# Designing a minibinder against P2 phage GpR

The target is P2 phage tail completion protein R (GpR).

Target sequence: MSKLQCLTQFLKANLPERVWKTEFTSEMDEIQFIPAQKEVGLDQYQMLIQKFEAVIAWGRFPYRELDPRYIPLLINAWLAEQDNVLGESNLEQEPPSMTVDVDGETAVVVVTLSLAEPIVMKEDTLGIIPFEGKKWSIVDPQIGFAEHADIYRDVKDDN

Starting binder sequence: MPRFFEELYRENPEAYYELIEAMRRNDFREFMRIYFEYLDEIFDPELRSLLIRALVYYVRLLNR

Predicted complex (target, then binder):
């Protein structure tokens, strides 16, 4: 699960349900793959750091019922408990920023922040990556670039 | 104008014109209404990526 998916789930767990019954998106932008090679043990090798700008947006945030400042508060509480990949790698990071535009009963809210996570490969004879005379595969493969939490649940199954 | 706007025009001219017009008027609410409308109505990964780039660009202009 990507860091963006983890952050999105954290927000879903800690904001009232009515926040999620309107337009919402969580997207990656400006994805970079920065060389950051190191041995990490257990036949694993870190090759890259993936850095991206997270874009989190609500189309109709209920600002009269919930202070939108809870969003940056929750994000910063979450960030404080994450590994500091950006700082430990001397990578530039932009602090979380929030844009709010009120439209009568609701507001547009857009948050952006920098996130990073290591990309690790493991030795695998069936892997497609040739490196140092061996074959390797990705550790914990994740669904794709532009990973996002789609606007698709008010499904009352087994959330 | 950033080059990705040319890509947006080629991918979906209607989305391009509507978003550009909203930005020209500095109408962020209208920009976001259009953004979500295209994001939800058209499943096109290339368009989705371009819409996200346009949103980031606009937000950065607003927060300069």
């Amino acid at each position: 699960m990507s860091k963006l998916q983890c952050l999105t789930q954290f927000l879903k767990a800690n904001l009232p349900e009515r926040v999620w019954k309107t337009e919402f998106t969580s997207e990656m932008d400006e994805i970079q793959f920065i060389p950051a090679q190191k041995e990490v043990g257990l036949d694993q090798y870190q090759m890259l750091i993936q850095k991206f700008e997270a874009v989190i947006a609500w189309g109709r945030f209920p600002y009269r019922e919930l202070d939108p400042r809870y969003i940056p508060l929750l994000i910063n509480a979450w960030l404080a408990e994450q590994d500091n990949v950006l700082g430990e790698s001397n990578l530039e990071q932009e602090p979380p920023s929030m844009t709010v535009d009120v439209d009568g009963e609701t507001a547009v809210v857009v948050v952006t922040l920098s996130l990073a996570e290591p990309i690790v490969m493991k030795e695998d004879t069936l892997g497609i990556i040739p490196f140092e005379g061996k074959k390797w595969s990705i550790v914990d493969p994740q669904i794709g670039f532009a990973e996002h939490a789609d606007i698709y649940r008010d499904v009352k199954d087994d959330n | 104008m950033p080059r990705f706007f040319e890509e947006l025009y080629r991918e979906n001219p209607e989305a391009y014109y509507e978003l550009i017009e909203a930005m020209r008027r500095n109408d962020f609410r209208e920009f976001m209404r259009i953004y979500f409308e295209y994001l939800d109505e058209i499943f096109d990964p290339e368009l989705r990526s371009l819409l996200i780039r346009a949103l980031v660009y606009y937000v950065r202009l607003l927060n300069r």

All structures and binding changes here come from a computational model's assessment of each variant, and none is measured.

## The acidic patches

What happens with V56→R, on the binder's helix 4? Computed binding goes up. Valine rests against target D29, whereas arginine also lies along target E53 and V55 and forms salt bridges to D29 and E30. A long, positive side chain seems to suit this acidic patch, even though binder N63 loses its hydrogen bond to target T99. This design becomes the incumbent, the best so far and the basis for further replacements.

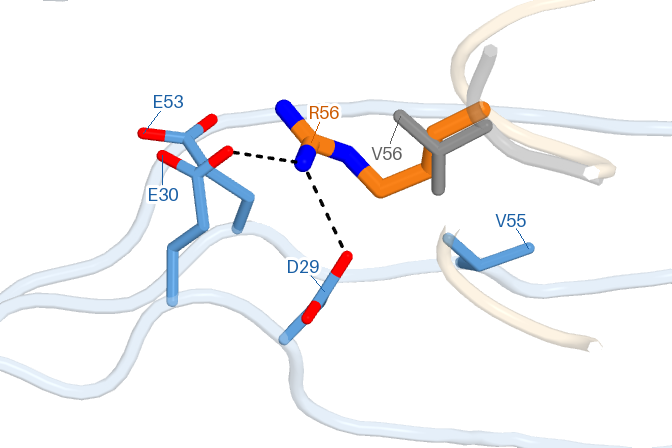
V56→R beside target D29, E30, E53 and V55, with the old side chain gray, the new one orange and target residues blue. Throughout, dashed lines are the polar contacts of just the one model drawn; the description keeps to bonds found in a majority of the models.

How does R29→A, on helix 3, fare? It is predicted to weaken binding. Alanine keeps the backbone hydrogen bond to target D101 and the contact with D103, but gives up arginine's salt bridge to D101 and its hydrogen bond to the V102 backbone. Those polar links probably matter, and the incumbent keeps R29.

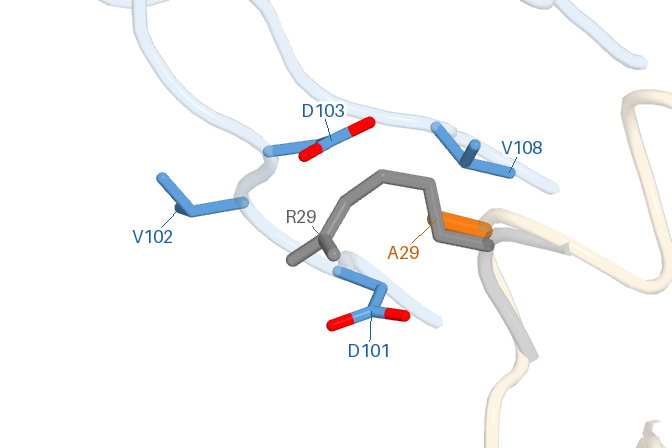
R29→A near target D101, V102 and D103.

What about R56→K, which exchanges one positive side chain for another? Computed binding goes down. Lysine still pairs with target D29 and E30 and touches V55, but no longer packs against D29 or E53. Binder R53 also loses its salt bridge to target D29. Charge alone apparently does not reproduce what arginine offers.

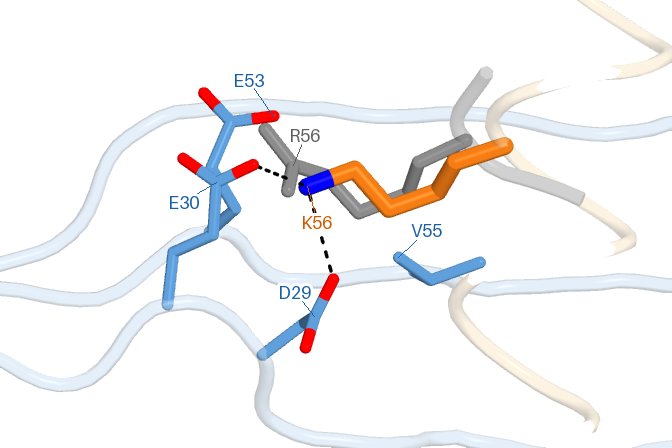
R56→K among target D29, E30, E53 and V55.

And the neutral replacement R56→Q? This design is expected to be a much weaker binder. Of arginine's contacts, glutamine retains only target V55, and the salt bridges vanish. Binder S49 gains a hydrogen bond to target D29, seemingly too little to compensate. The series suggests that position 56 benefits from both charge and broad packing, and R56 stays.

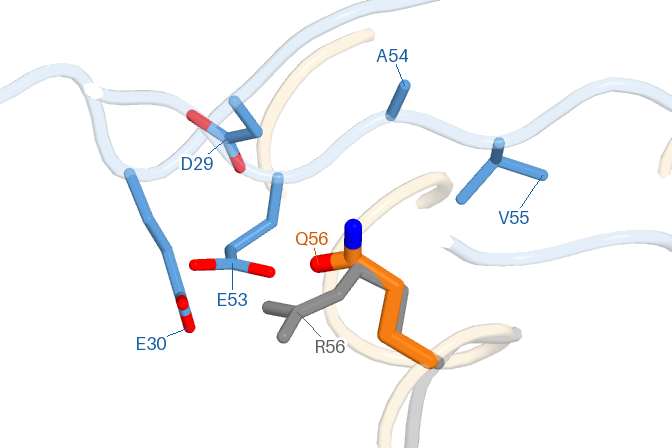
R56→Q with target D29, E30, E53 and V55.

## The face of the target's strands

What comes of shortening a helix 3 side chain with M32→A? The replacement is expected to enhance affinity. Methionine touches target V108 and V110, while alanine reaches only V108. Elsewhere, binder Y35 gains packing and a hydrogen bond with target T25, although binder I52 and L55 each lose some contact. Perhaps the smaller residue lets the helix settle differently against the strands. A32 joins the incumbent.

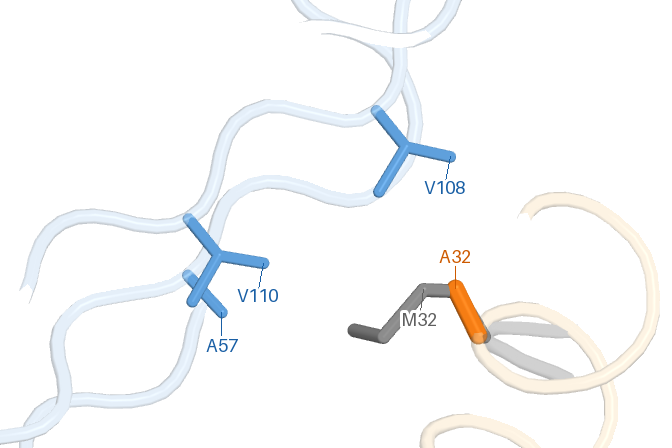
M32→A opposite target A57, V108 and V110.

How does helix 4 respond to I52→Q + R53→P? Computed binding goes down sharply, and the binder can no longer be placed reliably. In the incumbent, I52 lies against target E27 and V55, and R53 pairs with target D29 and E30. Proline removes a charge and may distort the helix, while glutamine makes a packing position polar. Their effects cannot be separated here.

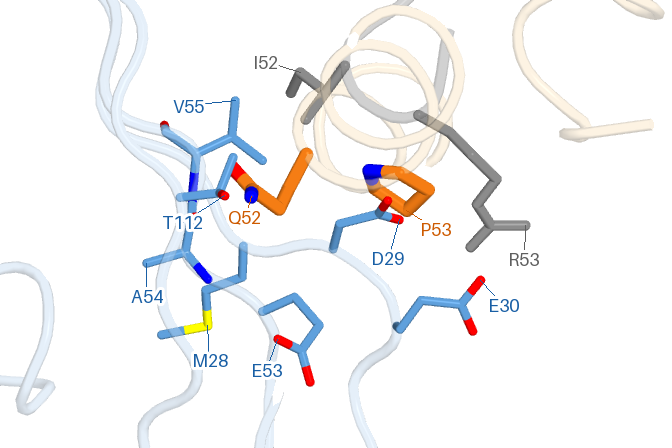
I52→Q + R53→P overlaid on the incumbent's pose, near target D29, E30, E53 and V55.

What does F36→I do on helix 3? It is predicted to weaken binding greatly, leaving no dependable model of the complex. The phenylalanine ring spreads across target E23, F24, T25, A57, W58 and G59. Isoleucine is also hydrophobic, but its smaller, branched shape probably cannot cover that surface.

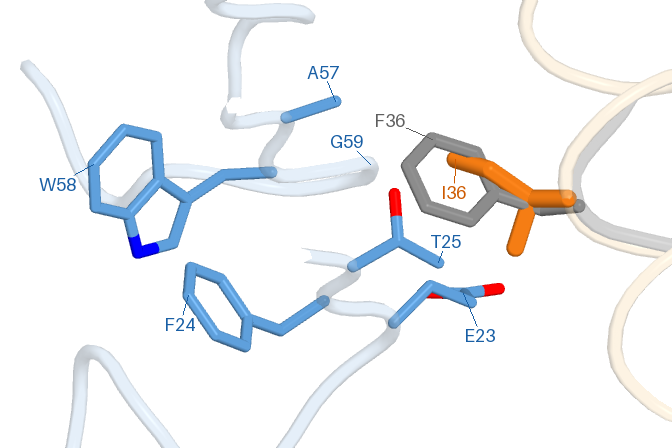
F36→I overlaid on the incumbent's pose, by target E23 to T25 and A57 to G59.

What if the replacement is polar, F36→Q? A much weaker binder is expected, and its placement is again uncertain. Glutamine could in principle hydrogen bond to target E23 or T25, but an amide seems a poor substitute for the broad aromatic face. The incumbent retains F36.

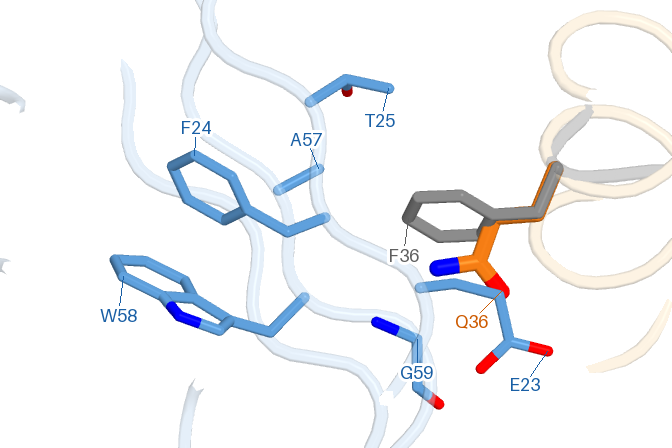
F36→Q overlaid on the incumbent's pose, facing target F24, T25, W58 and G59.

Where does I52→T + R53→K leave the design? Computed binding is about the same, so the incumbent stands. Threonine preserves isoleucine's contacts with target E27 and V55 and adds D29, while lysine preserves the salt bridges to target D29 and E30. A branched side chain and a positive one appear to do much the same jobs as before, so position 52 need not be strictly hydrophobic.

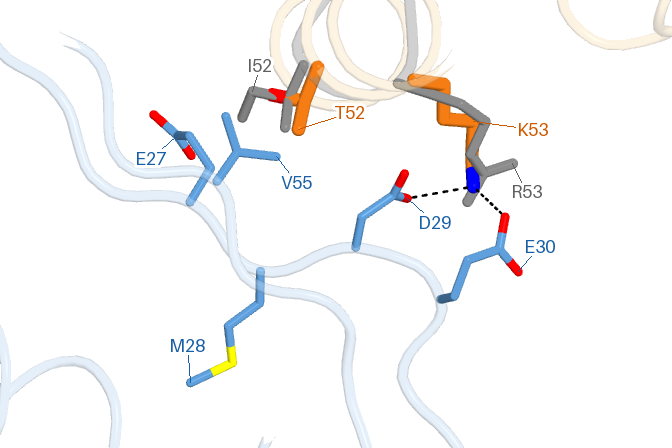
I52→T + R53→K alongside target E27, D29, E30 and V55.

## Where helices 3 and 4 meet the target

What follows from E11→V + R29→Q? The pair is predicted to strengthen binding. Glutamine trades arginine's salt bridges with target D101 and D103 for hydrogen bonds to the side chain and backbone of D101, and still touches D103. Binder position 11, on helix 1, has no persistent target contact before or after. The hydrogen bonds are a plausible explanation, but neither replacement is tested alone. Both enter the incumbent.

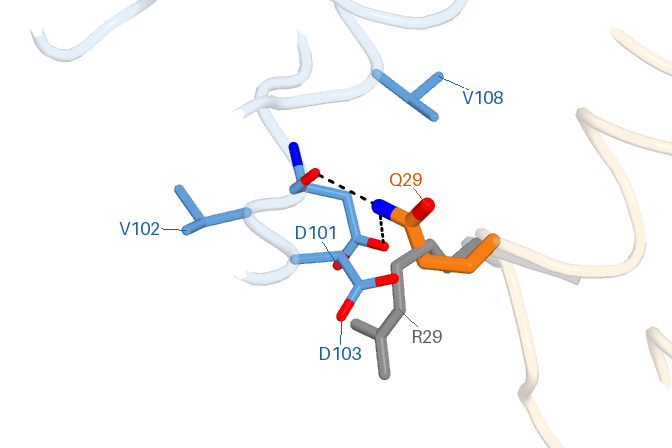
R29→Q next to target D101, V102 and D103.

How about F28→S + R56→K, one on each of these helices? Computed binding goes down a long way, and the binder shifts on the target. Serine hydrogen bonds to target D101 but loses phenylalanine's contact with V110, and binder Q29 loses its hydrogen bonds to D101. Lysine forms salt bridges without arginine's packing. The shift also brings binder D27 close to the like charge of target D103. Lysine was unfavorable alone in an earlier design, so both replacements may contribute.

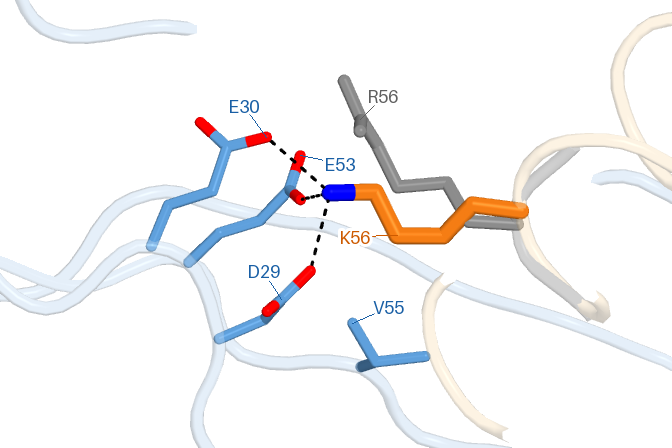
R56→K near target D29, E30, E53 and V55, with the old binder laid onto the new pose.

What is the effect of F36→N? It is expected to reduce affinity severely, and no trustworthy arrangement emerges. Asparagine is short and polar, and presumably leaves bare much of the surface that the ring covers around target T25 and W58. Like isoleucine and glutamine, it points to a need for a large, flat side chain here.

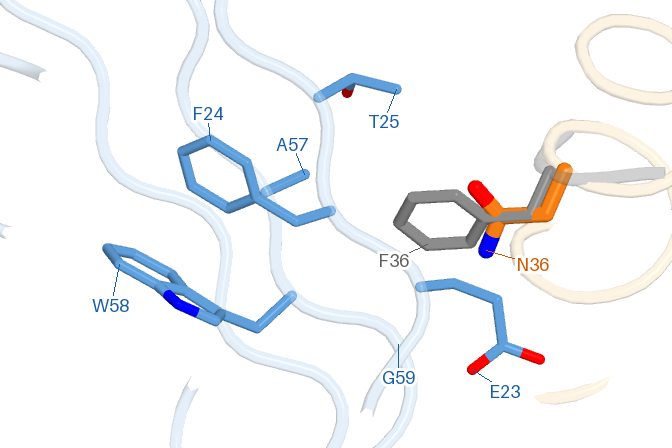
F36→N overlaid on the incumbent's pose, against target E23 to T25 and A57 to G59.

What happens to helix 4 with L55→R + R56→P? The design is expected to be a far weaker binder, with its position on the target unresolved. Arginine puts a charge where leucine meets the hydrophobic target V110. Proline removes the side chain that bridges to target D29, E30 and E94, and may bend the helix. Either could account for the result.

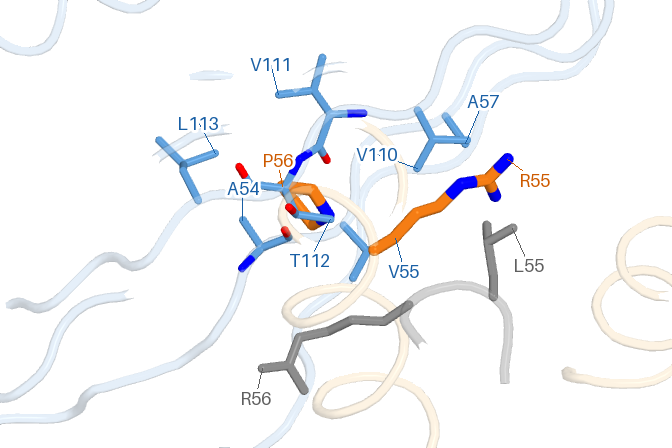
L55→R + R56→P overlaid on the incumbent's pose, near target V55, A57, V110 and T112.

And Y35→G, on helix 3? Computed binding goes down steeply, and the complex cannot be modelled with confidence. Tyrosine both rests on target T25 and hydrogen bonds to it. Glycine has no side chain for either role and tends to loosen helices, so the cost may lie in the binder's fold as well as the interface.

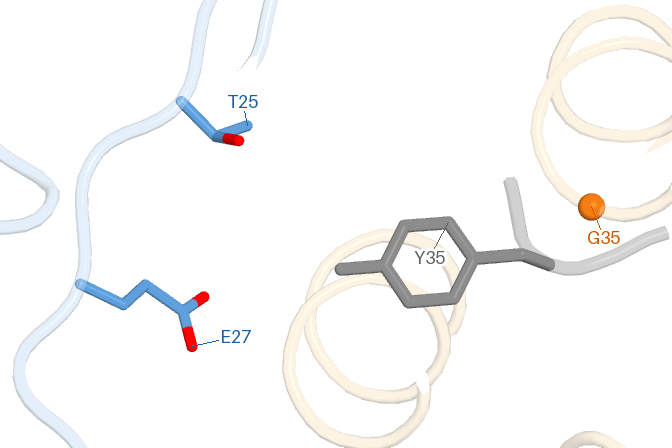
Y35→G beside target T25 and E27.

## Polar edges and the hydrophobic surface between them

How does Q29→D + R53→K compare with the incumbent? It is predicted to weaken binding. The binder's new aspartate lacks glutamine's hydrogen bonds and sits near the negative charges of target D101 and D103. Lysine pairs with target D29 and E30, while binder R56 loses its bridge to E30. Since K53 was tolerated in an earlier pair, repulsion at binder position 29 is the likelier cause, though it is not isolated.

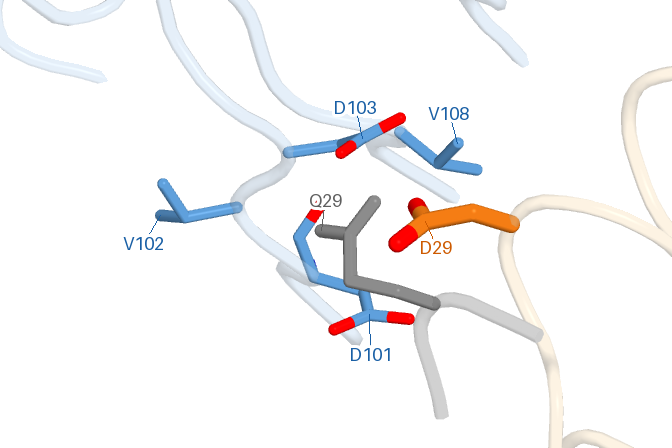
Q29→D by target D101, V102 and D103.

What about bringing arginine back in Q29→R + L55→M? This is expected to reduce affinity greatly. Arginine exchanges glutamine's hydrogen bonds to target D101 for a salt bridge and a hydrogen bond to the V102 backbone. Methionine touches target V110 as leucine does, and binder Y35 loses its packing against target T25. These modest differences do not explain so large a drop.

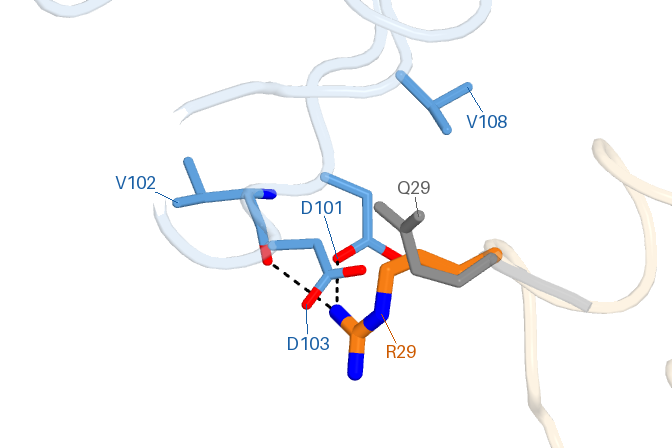
Q29→R with target D101, V102 and D103.

What does an aromatic ring do in L55→F? Predicted binding is essentially unchanged. Phenylalanine keeps leucine's contact with target V110 and extends to target V55 and A57. This hydrophobic surface appears to have room for a ring, but the added contact brings no clear benefit, and the incumbent keeps L55.

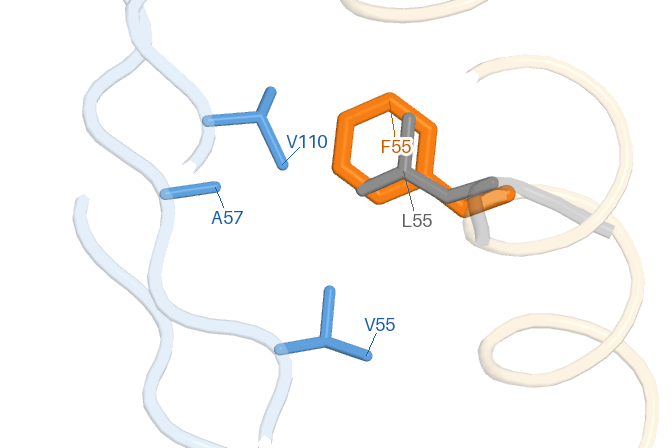
L55→F over target V55, A57 and V110.

How do two small polar residues fare in L39→S + L62→N? Computed binding goes down substantially. On helix 3, L39 leans on target T25, and on helix 4, L62 only grazes target T99. Neither new residue keeps a lasting target contact. Binder Q29 also loses a hydrogen bond to target D101, and binder L55 loses contact with V110. One or both leucines may help hold the helices in position.

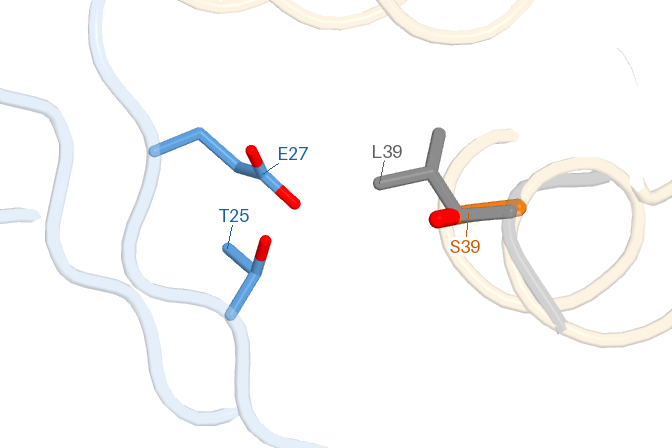
L39→S near target T25 and E27.

What results from Q29→Y + R60→N? The design is expected to be a weaker binder. Tyrosine lies against target D101, D103 and V108 and has a backbone hydrogen bond to D101, but lacks glutamine's side-chain bonding. On helix 4, asparagine gives up arginine's salt bridge to target E94. Binder D27 also comes near the like charge of target D101. Either replacement could be responsible, and neither is kept.

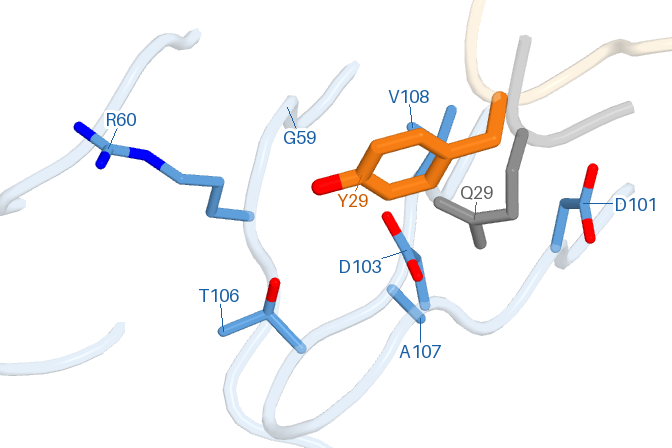
Q29→Y among target D101, D103, T106 and V108.

## The whole interface

The best design carries E11→V + R29→Q + M32→A + V56→R. It is expected to be a much stronger binder than the starting design, and its interface is predicted with confidence.

Final binder sequence: MPRFFEELYRVNPEAYYELIEAMRRNDFQEFARIYFEYLDEIFDPELRSLLIRALRYYVRLLNR

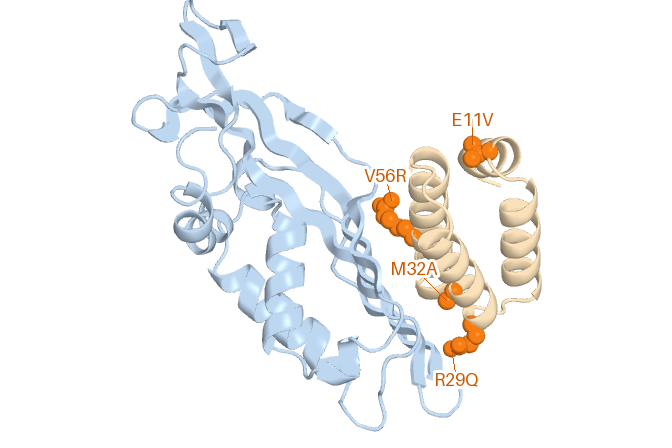
The final complex, with the target pale blue, the binder pale orange and the side chains that differ from the start as orange spheres.

On the binder's helix 3, the predictions favor the aromatic F36 across target E23 to T25 and A57 to G59, with Y35 and L39 beside T25. F28 covers target V108 and V110, and a small alanine is preferred to methionine at position 32. Binder position 29 appears to want a side chain that donates hydrogen bonds near target D101, with glutamine in the best combination.

On helix 4, they favor positive side chains facing the target's acids: R56 above all, which combines packing with salt bridges to target D29, E30 and E94, accompanied by R48, R53 and R60. Leucine or phenylalanine at binder position 55 suits target V110, and threonine at 52 is tolerated together with lysine at 53.

The predictions argue against removing the rings at binder positions 35 and 36, or shortening or neutralizing R56. With less certainty, because the evidence comes from paired replacements, they also disfavor proline within helix 4, a negative charge near target D101 and D103, and small polar residues in place of binder F28, L39 and L62.